A tryptophan on one of the target's strands sat where both antibody chains met, with a methionine, a tyrosine and a valine forming a hydrophobic patch around it. The target was a response regulator receiver protein from Bacteroidota, possibly a single domain of it, and the binder was an antibody Fv.

Target: MLSVRVNDLRIGWQSRSIHDLIMIKGVRGYSWLYWNDGSKQMMAYTIKHYENQLPIDDFIRVHQNCVINRNFVQKTQLTHRGPMLRLATGTEIIISRRRWSMVKKELQHLYWG

Starting Fv: VH: QVQLQESGPGLVKPSETLSLTCTVSGFFFSDDDLHWVRQAPGKGLEWLGVIIFGGFTHYNTPFTSRLTISVDTSKNQFSLKLSSVTAADTAVYYCAREEDDTLQHWGQGTLVTVSS VL: EIVLTQSPDFQSVTPKEKVTITCRASQSVLIPLHWYQQKPDQSPKLLIKHIDELQSGIPSRFSGSGSGTDFTLTINSLEAEDAATYYCQQNIIYPLTFGQGTKLEIK

Here is the predicted structure of the unmutated complex.
């Protein structure tokens, strides 16, 4: 699947390329979808629903409620506050301690110490 | 503990630019959205805009031509500029940090009077 | 833009009474519908997030309910300290909007 259908309350239903999808954040069985144009939509699907439908080579779960597009990851780093990743947009995301070893292995070429 | 503090001139002349800075102390994640909200005397809350990841901004419709929000992460500061002010822009201005889709952390507010 | 309309605008209330404040959205909001309390000369304070999630430190006499376009803040037994202005707020779509506010005063 190379696109996702979203209901944007401003402009209605549309299909958007997963290439432009930066990250997904889960809230109580709903999901926020964040795009590289600064827009977002909330969908009545769980984060697990999206994790299961999106290409495993392109999307990685880094936190209980966060899936990111690995093509937007600039680096990963172990900080004094724990493991984190930095997106090319400048955003820093906490990686859960439970998922750190898997994320570090999958993104090892981006690890900065 | 996250704390926010607005600063800037309390008096601005009509037609000039209102300029405020919000300093964020404590721990600061760059994926937190940073908002400006104002409240005219005796009136309700009015959302002005937000700066989000990647430096994208969203402004409330009446302000799209006059409002600029920017961030300086090296100083833990973000700012508001509102050009061409009138007496209708007299208000208490709040900065706020979003957490979990809510405006969880608020500054104390600063009154800006546009005298005309 | 989503318009939030609160009712009533103002209510003078006796302590121990149950108070109900409604918020009607011009279109569906899903779950990012929140309630704030603002006392005179203070910043707004988050009471309830995501329709019904009571924030830490907020008394259990406060509750939220609703879905779709119709939402309610309830104060089950009013205390004198609850005299304030209450706002609903949606964060489903930009621009974020607040209701016009409901002012509660003690009779």
């Amino acid at each position: 699947m190379l696109s996702v259908r979203v209901n944007d309350l401003r402009i209605g239903w549309q299909s958007r390329s997963i290439h432009d999808l930066i990250m997904i954040k889960g809230v109580r069985g709903y999901s926020w979808l964040y795009w590289n144009d600064g827009s977002k939509q909330m969908m009545a699907y769980t984060i697990k629903h999206y994790e299961n439908q999106l290409p495993i080579d392109d999307f990685i779960r880094v936190h209980q409620n966060c899936v990111i597009n690995r093509n937007f990851v600039q680096k990963t780093q172990l900080t004094h506050r724990g493991p984190m990743l930095r997106l090319a947009t400048g955003t820093e995301i906490i990686i859960s301690r439970r998922r750190w070893s898997m994320v570090k292995k999958e993104l090892q070429h981006l690890y900065w110490g | 503990q996250v704390q926010l503090q607005e600063s800037g001139p309390g008096l601005v002349k009509p037609s000039e630019t209102l300029s405020l800075t919000c300093t964020v102390s404590g721990f600061f994640f760059s994926d937190d959205d940073l908002h400006w909200v104002r409240q005219a005397p005796g009136k309700g809350l009015e959302w002005l805009g937000v700066i989000i990841f990647g430096g994208f901004t969203h402004y409330n419709t009446p302000f799209t031509s006059r409002l600029t929000i920017s961030v300086d992460t090296s100083k833990n500061q973000f700012s508001l500029k509102l050009s061409s002010v009138t007496a209708a822009d007299t208000a208490v201005y709040y900065c706020a940090r979003e957490e979990d889709d809510t405006l969880q952390h608020w500054g104390q507010g600063t009154l800006v009077t546009v005298s005309s | 833009e989503i318009v939030l309309t609160q009712s009533p605008d103002f209510q003078s209330v006796t302590p121990k009474e149950k108070v109900t404040i409604t918020c009607r959205a011009s279109q569906s909001v899903l779950i990012p519908l929140h309630w704030y309390q603002q006392k005179p000369d203070q910043s707004p304070k988050l009471l309830i997030k995501h329709i019904d999630e009571l924030q830490s430190g907020i008394p259990s006499r406060f509750s939220g309910s609703g879905s779709g376009t119709d939402f309610t803040l309830t104060i089950n037994s009013l205390e004198a300290e609850d005299a304030a202005t209450y706002y609903c707020q949606q964060n489903i779509i930009y621009p974020l909007t607040f209701g016009q506010g409901t002012k509660l005063e003690i009779k």

Binder residues are marked HC (heavy chain) or LC (light chain), and numbering is sequential along each chain. Every structure and outcome here was a computed view of the interface, not a laboratory measurement. Each trial altered the best design so far, the template.

In the first trial, predicted binding after LC Leu30→Val/Pro32→Leu remained comparable. The shorter valine kept target Tyr30 but no longer reached Met42, while the new leucine lay against target Trp32 and Met42 as the proline had. LC Ile31 traded target Met42 for Arg28. The patch seemed to tolerate this reshuffling of aliphatic side chains, and the starting design stayed the template.

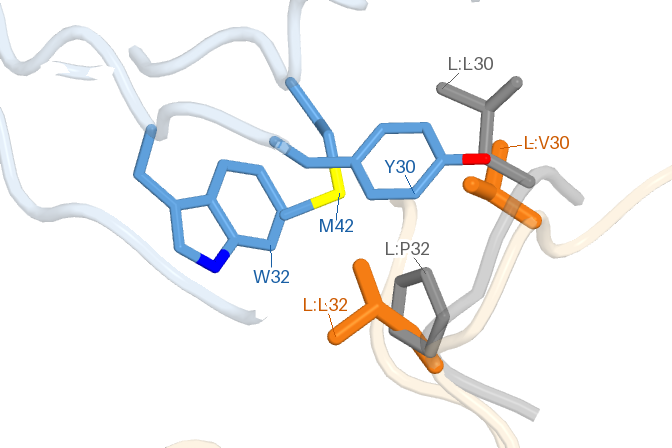
LC Leu30→Val/Pro32→Leu, with old side chains in gray, new ones in orange, and target Tyr30, Trp32 and Met42 in blue. These views use one predicted model apiece and draw its polar contacts as dashes; the description keeps to bonds found in a majority of the models.

With HC Ile52→Arg/LC Ile31→Pro present, the modelled hold on the target loosened greatly. HC Ile52 had rested on target Gly38, and LC Ile31 on Val27, Tyr30 and Met42. The variant could not be placed reliably, so there were no new contacts to read. A long, charged arginine may have fitted poorly, or proline may have distorted CDR-L1.

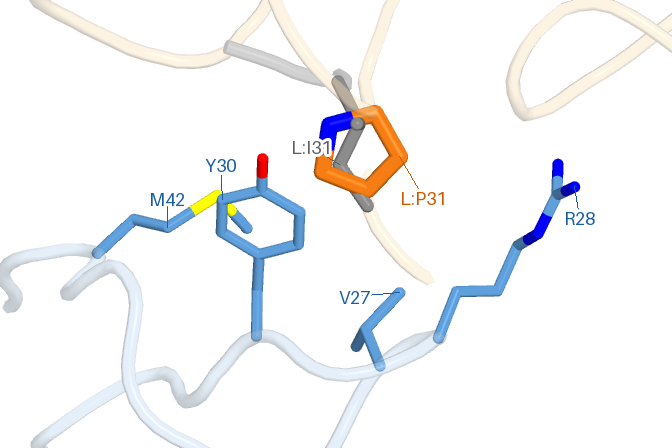
LC Ile31→Pro beside target Val27, Arg28, Tyr30 and Met42.

Next came HC Asp31→Thr/Phe56→Arg, which gave a looser predicted binder than the template. The aspartate had formed a salt bridge with target Lys25 and touched Thr91, whereas threonine found no stable partner. The phenylalanine had covered the target's Asn36–Gly38 loop. Arginine hydrogen-bonded to the backbone of Asn36 and Asp37 instead, and HC His58 lost its bond to target Gly38. The new bonds apparently did not repay these losses.

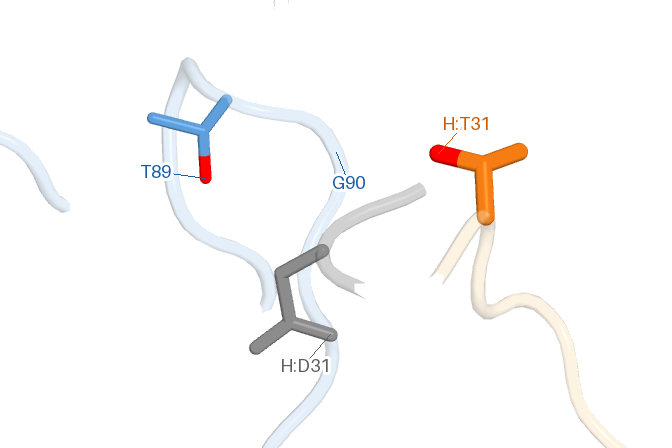
HC Asp31→Thr near target Thr89 and Gly90, with the old binder superposed on the new pose.

When HC Asp101→Ala/LC Leu30→Ser was introduced, computed binding declined sharply. Alanine still touched target Trp32 but could not keep the aspartate's hydrogen bond to it, and serine only grazed Tyr30 and Met42, where leucine had packed. HC Phe53 and Gly54 also lost their contacts with target Thr89. Both substitutions took something from the tryptophan patch, so either could have been responsible.

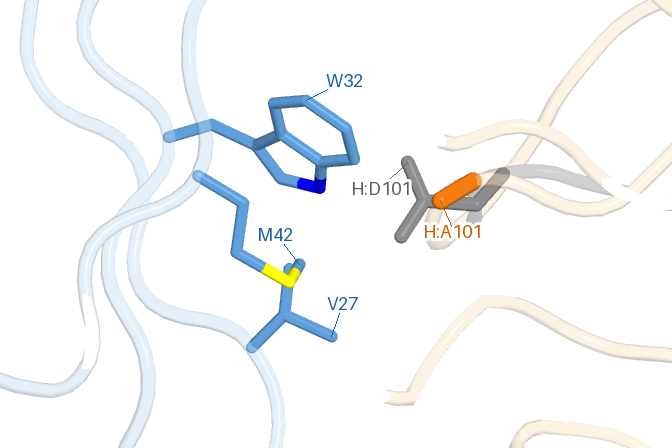
HC Asp101→Ala with target Val27, Trp32 and Met42.

According to the prediction, the HC Phe56→Lys/LC Asp52→Ala variant bound worse than the template. Lysine bonded to the backbone of target Asn36 and touched Asp37, but covered less of that loop than the ring had. Alanine gave up the salt bridge to target Arg28. Lost packing and lost charge pairing were both plausible causes.

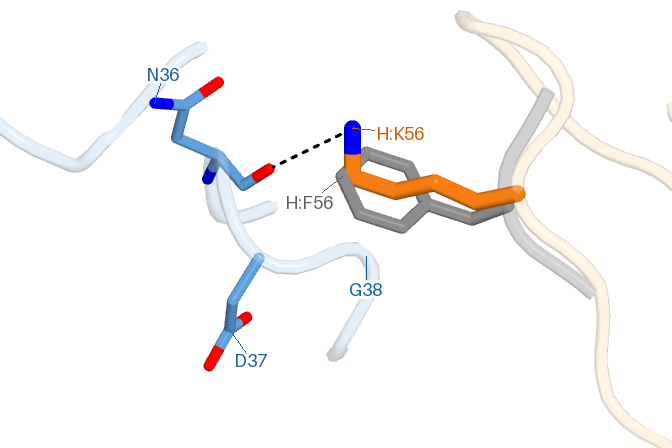
HC Phe56→Lys at target Asn36, Asp37 and Gly38.

Expected binding after LC Ile93→Val/Tyr94→Phe remained comparable, and the template was kept. Valine met target Leu9 and Arg10 as isoleucine had, and phenylalanine preserved the contact with Lys40. Two hydrogen bonds disappeared, from the LC 94 backbone to target Arg10 and from HC Gly54 to target Thr89, which suggested that neither was essential.

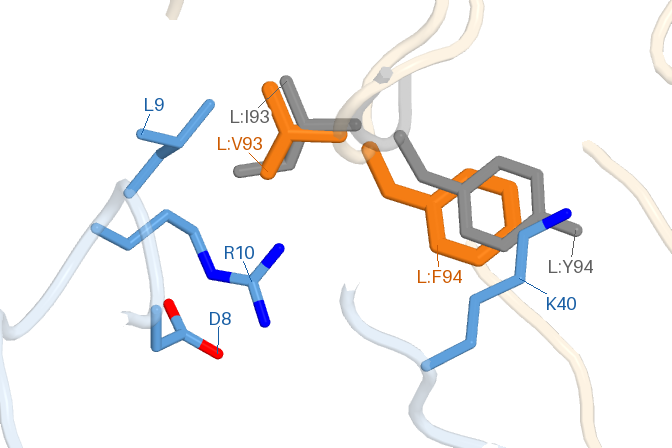
LC Ile93→Val/Tyr94→Phe with target Asp8, Leu9, Arg10 and Lys40.

With HC Phe53→Ala/Phe56→Lys in place, the predicted hold loosened severely, and no dependable pose emerged. HC Phe53 had nestled among target Ile22, Tyr34, Thr89 and Thr91, while HC Phe56 had lain along Asn36 to Gly38. Removing both rings probably stripped CDR-H2 of its main packing surface, although the share due to each was unresolved.

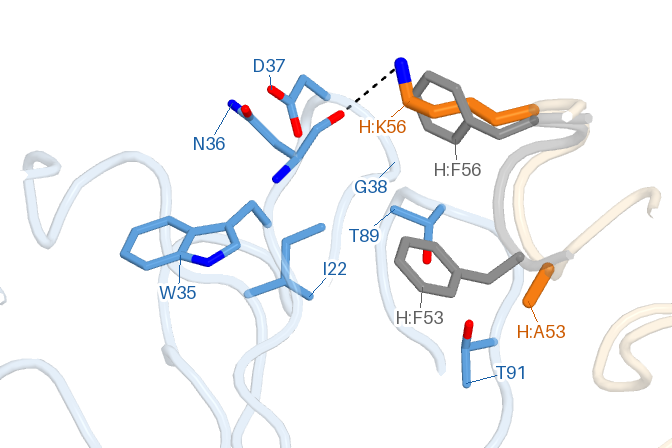
HC Phe53→Ala/Phe56→Lys among target Ile22, Trp35 to Gly38, Thr89 and Thr91.

The next trial evaluated LC Pro32→Leu/Asp52→Tyr, and the result was modelled as about as tight a binder as the template, which stood. Leucine again met target Trp32 and Met42, though LC Ile31 and Ile92 slipped off Met42. Tyrosine made no lasting contact in place of the salt bridge to target Arg28. That bridge therefore looked dispensable, at least alongside this leucine.

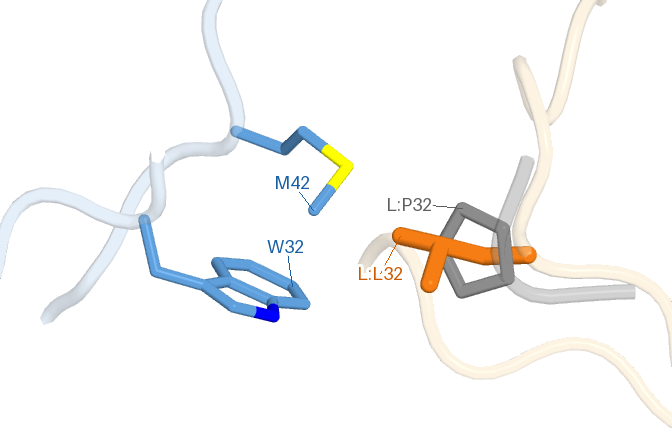
LC Pro32→Leu beside target Trp32 and Met42.

When LC Ile31→Phe/Tyr94→Trp was introduced, predicted binding fell steeply. The isoleucine had fitted against target Val27, Tyr30 and Met42, and the tyrosine against Lys40. Both replacements were bulkier, so crowding was a reasonable guess, but the variant's placement was too uncertain to show it.

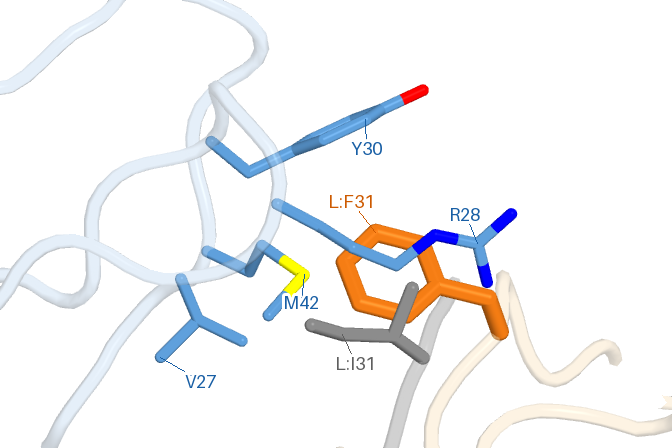
LC Ile31→Phe with target Val27, Arg28, Tyr30 and Met42.

By the prediction, the HC Asp101→Glu/LC Asn91→Thr variant bound better, and it became the template. Glutamate kept both the hydrogen bond and the packing with target Trp32. The asparagine had brushed Trp32 and Lys40, and threonine brushed only Trp32. Meanwhile HC Phe27 left target Arg81, and HC Asp31 lost its salt bridge to target Lys25. Glutamate's extra methylene may have eased its approach to the indole NH, but the contacts did not explain the gain, and neither substitution was tested alone.

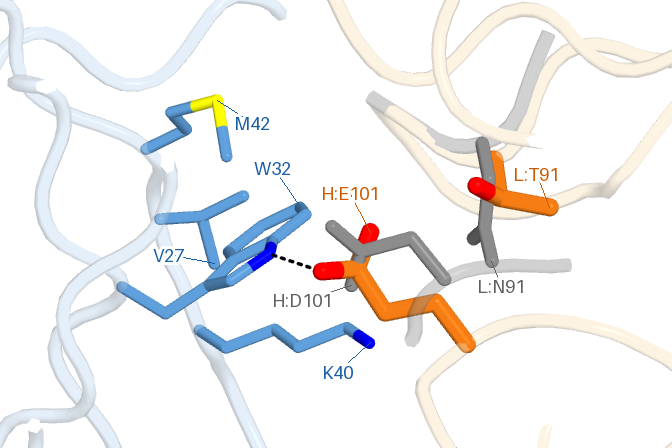
HC Asp101→Glu/LC Asn91→Thr around target Val27, Trp32, Lys40 and Met42.

Computed binding after HC Gly54→Val/LC Glu53→Asp deteriorated relative to this new template. Valine, like glycine, only skimmed target Thr89, and neither acid at LC 53 engaged the target consistently. The visible loss was the packing of HC Asp31 against target Thr91. Glycine allows backbone angles that a branched valine resists, so CDR-H2 may have been strained.

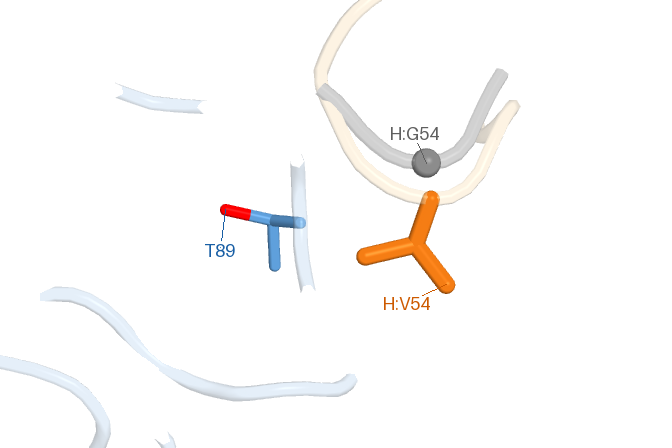
HC Gly54→Val next to target Thr89.

With HC Gly54→Val/LC Ile93→Met present, the expected hold loosened. Methionine retained the isoleucine's contacts with target Leu9 and Arg10, and valine again stayed at the fringe of Thr89, so the contacts offered no explanation. Suspicion fell on the valine, which both weakened variants shared.

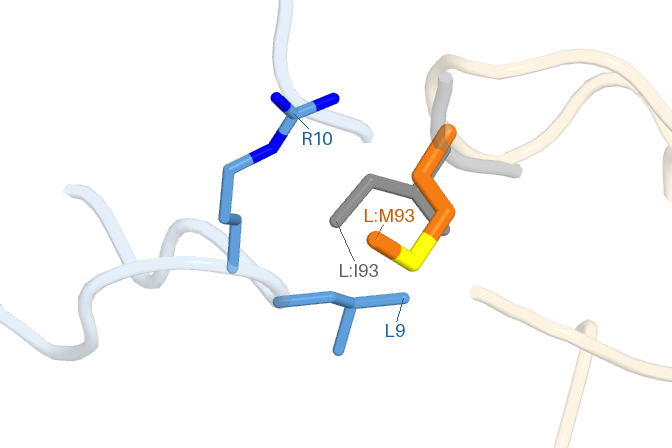
LC Ile93→Met with target Leu9 and Arg10.

Then came LC Ser28→Thr/Ile93→Val, giving a binder predicted to be about as tight as the template, which was retained. Threonine lost the serine's glancing touch on target Leu9. Valine kept Leu9 but not Arg10, and the LC Tyr94 backbone also released Arg10. Contact with that arginine appeared to matter little here.

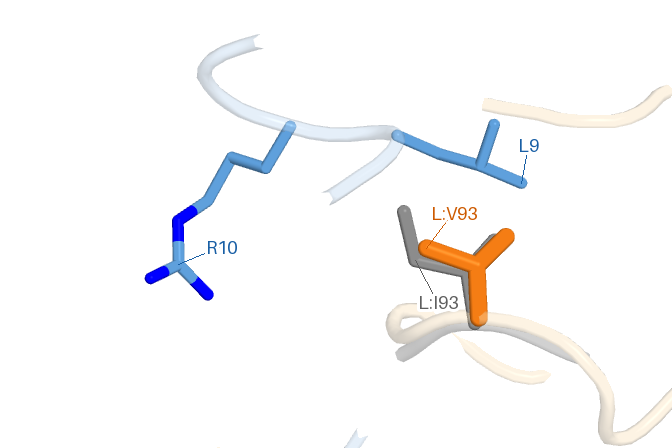
LC Ile93→Val beside target Leu9 and Arg10.

When HC Phe56→Arg/LC Asp52→Ala was introduced, modelled binding declined greatly. Arginine again exchanged the ring's broad packing for bonds to the backbone of target Asn36 and Asp37, and HC His58 again lost its bond to target Gly38. Alanine removed the bridge to target Arg28, and LC Tyr94 came off Lys40, although HC Phe53 picked up Asn36. Since the bridge had been lost earlier without evident cost, the missing ring seemed the likelier cause.

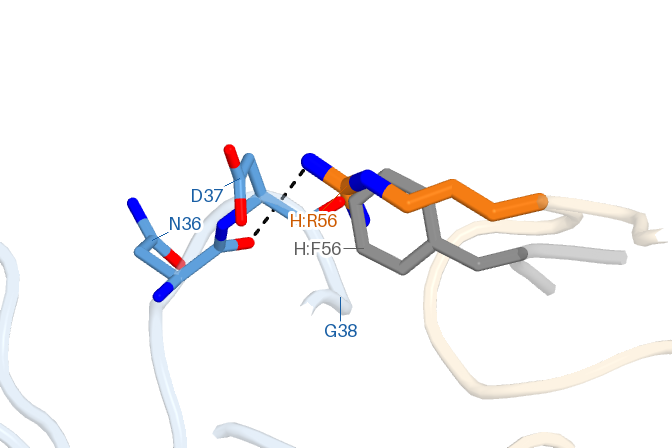
HC Phe56→Arg at target Asn36, Asp37 and Gly38.

According to the prediction, the LC Pro32→Ala/Ile93→Met variant bound better than the template, and both substitutions were carried forward. Alanine gave up the proline's packing on target Trp32 and Met42, while methionine held Leu9 and Arg10 as before, so no new contact accounted for the gain. Removing proline may have relaxed CDR-L1, or the flexible methionine may have fitted better, a benefit that HC Val54 could have masked earlier.

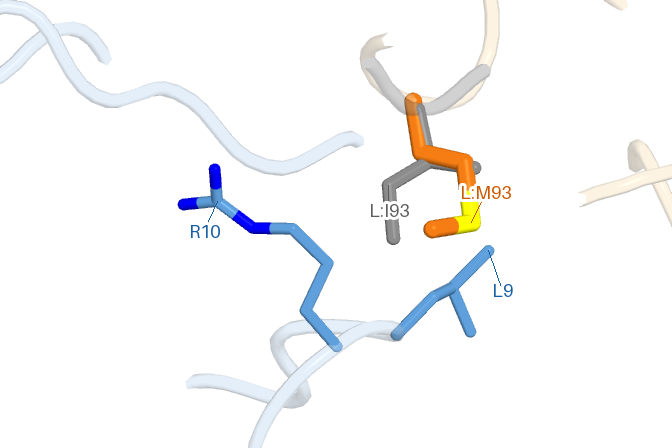
LC Ile93→Met alongside target Leu9 and Arg10.

Predicted binding after HC Glu99→Tyr/LC Glu53→Asp remained comparable, leaving the template unchanged. Neither residue at HC 99 made a persistent contact, and shortening LC Glu53 removed only a faint touch on target Arg28. Both positions seemed peripheral.

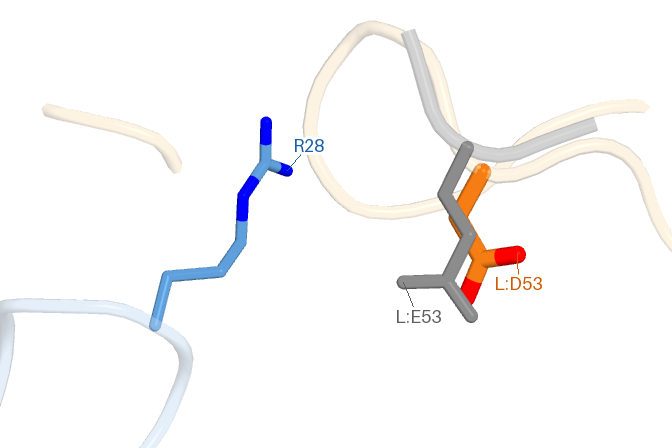
LC Glu53→Asp near target Arg28.

The best design therefore carried HC Asp101→Glu and LC Pro32→Ala/Asn91→Thr/Ile93→Met. It was predicted to bind far better than the starting Fv, with a confidently modelled interface.

Final Fv: VH: QVQLQESGPGLVKPSETLSLTCTVSGFFFSDDDLHWVRQAPGKGLEWLGVIIFGGFTHYNTPFTSRLTISVDTSKNQFSLKLSSVTAADTAVYYCAREEDETLQHWGQGTLVTVSS VL: EIVLTQSPDFQSVTPKEKVTITCRASQSVLIALHWYQQKPDQSPKLLIKHIDELQSGIPSRFSGSGSGTDFTLTINSLEAEDAATYYCQQTIMYPLTFGQGTKLEIK

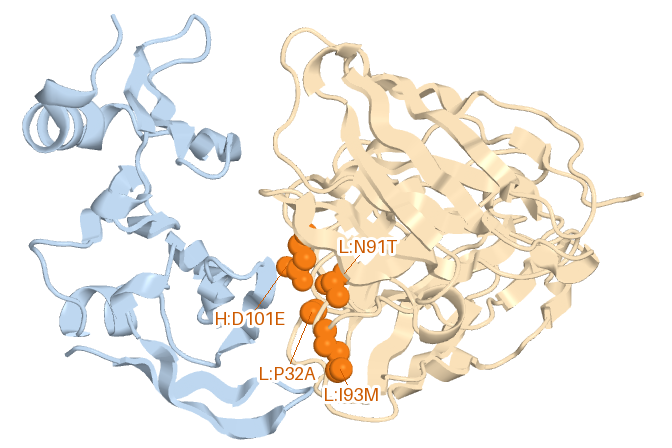
The whole final complex, with the target in pale blue, the binder in pale orange, and side chains that differ from the start as orange spheres.

At the center of this site, the predictions favored a hydrogen-bond acceptor for target Trp32 with aliphatic packing nearby. Glutamate at HC 101 supplied the bond, while LC Leu30, Ile31 and Ile92 together covered target Leu9, Val27, Tyr30 and Met42. They also favored aromatic rings in CDR-H2, with HC Phe53 against target Ile22 and Thr89 and HC Phe56 along the Asn36–Gly38 loop, supported by HC Ile52 and His58. Target Leu9 suited a hydrophobic residue at LC 93, and Lys40 a tyrosine or phenylalanine at LC 94. The computed gains came in pairs, HC Glu101 with LC Thr91 and LC Ala32 with Met93, and the salt bridges to target Lys25 and Arg28 appeared optional.

The changes to avoid, each seen only alongside another substitution, were a basic residue at HC 52 or 56, alanine at HC 53 or 101, valine for HC Gly54, serine at LC 30, proline or phenylalanine at LC 31, and tryptophan at LC 94. Overall, the predictions favored well-sized nonpolar surfaces and the bond to the tryptophan over extra charge or extra hydrogen bonds.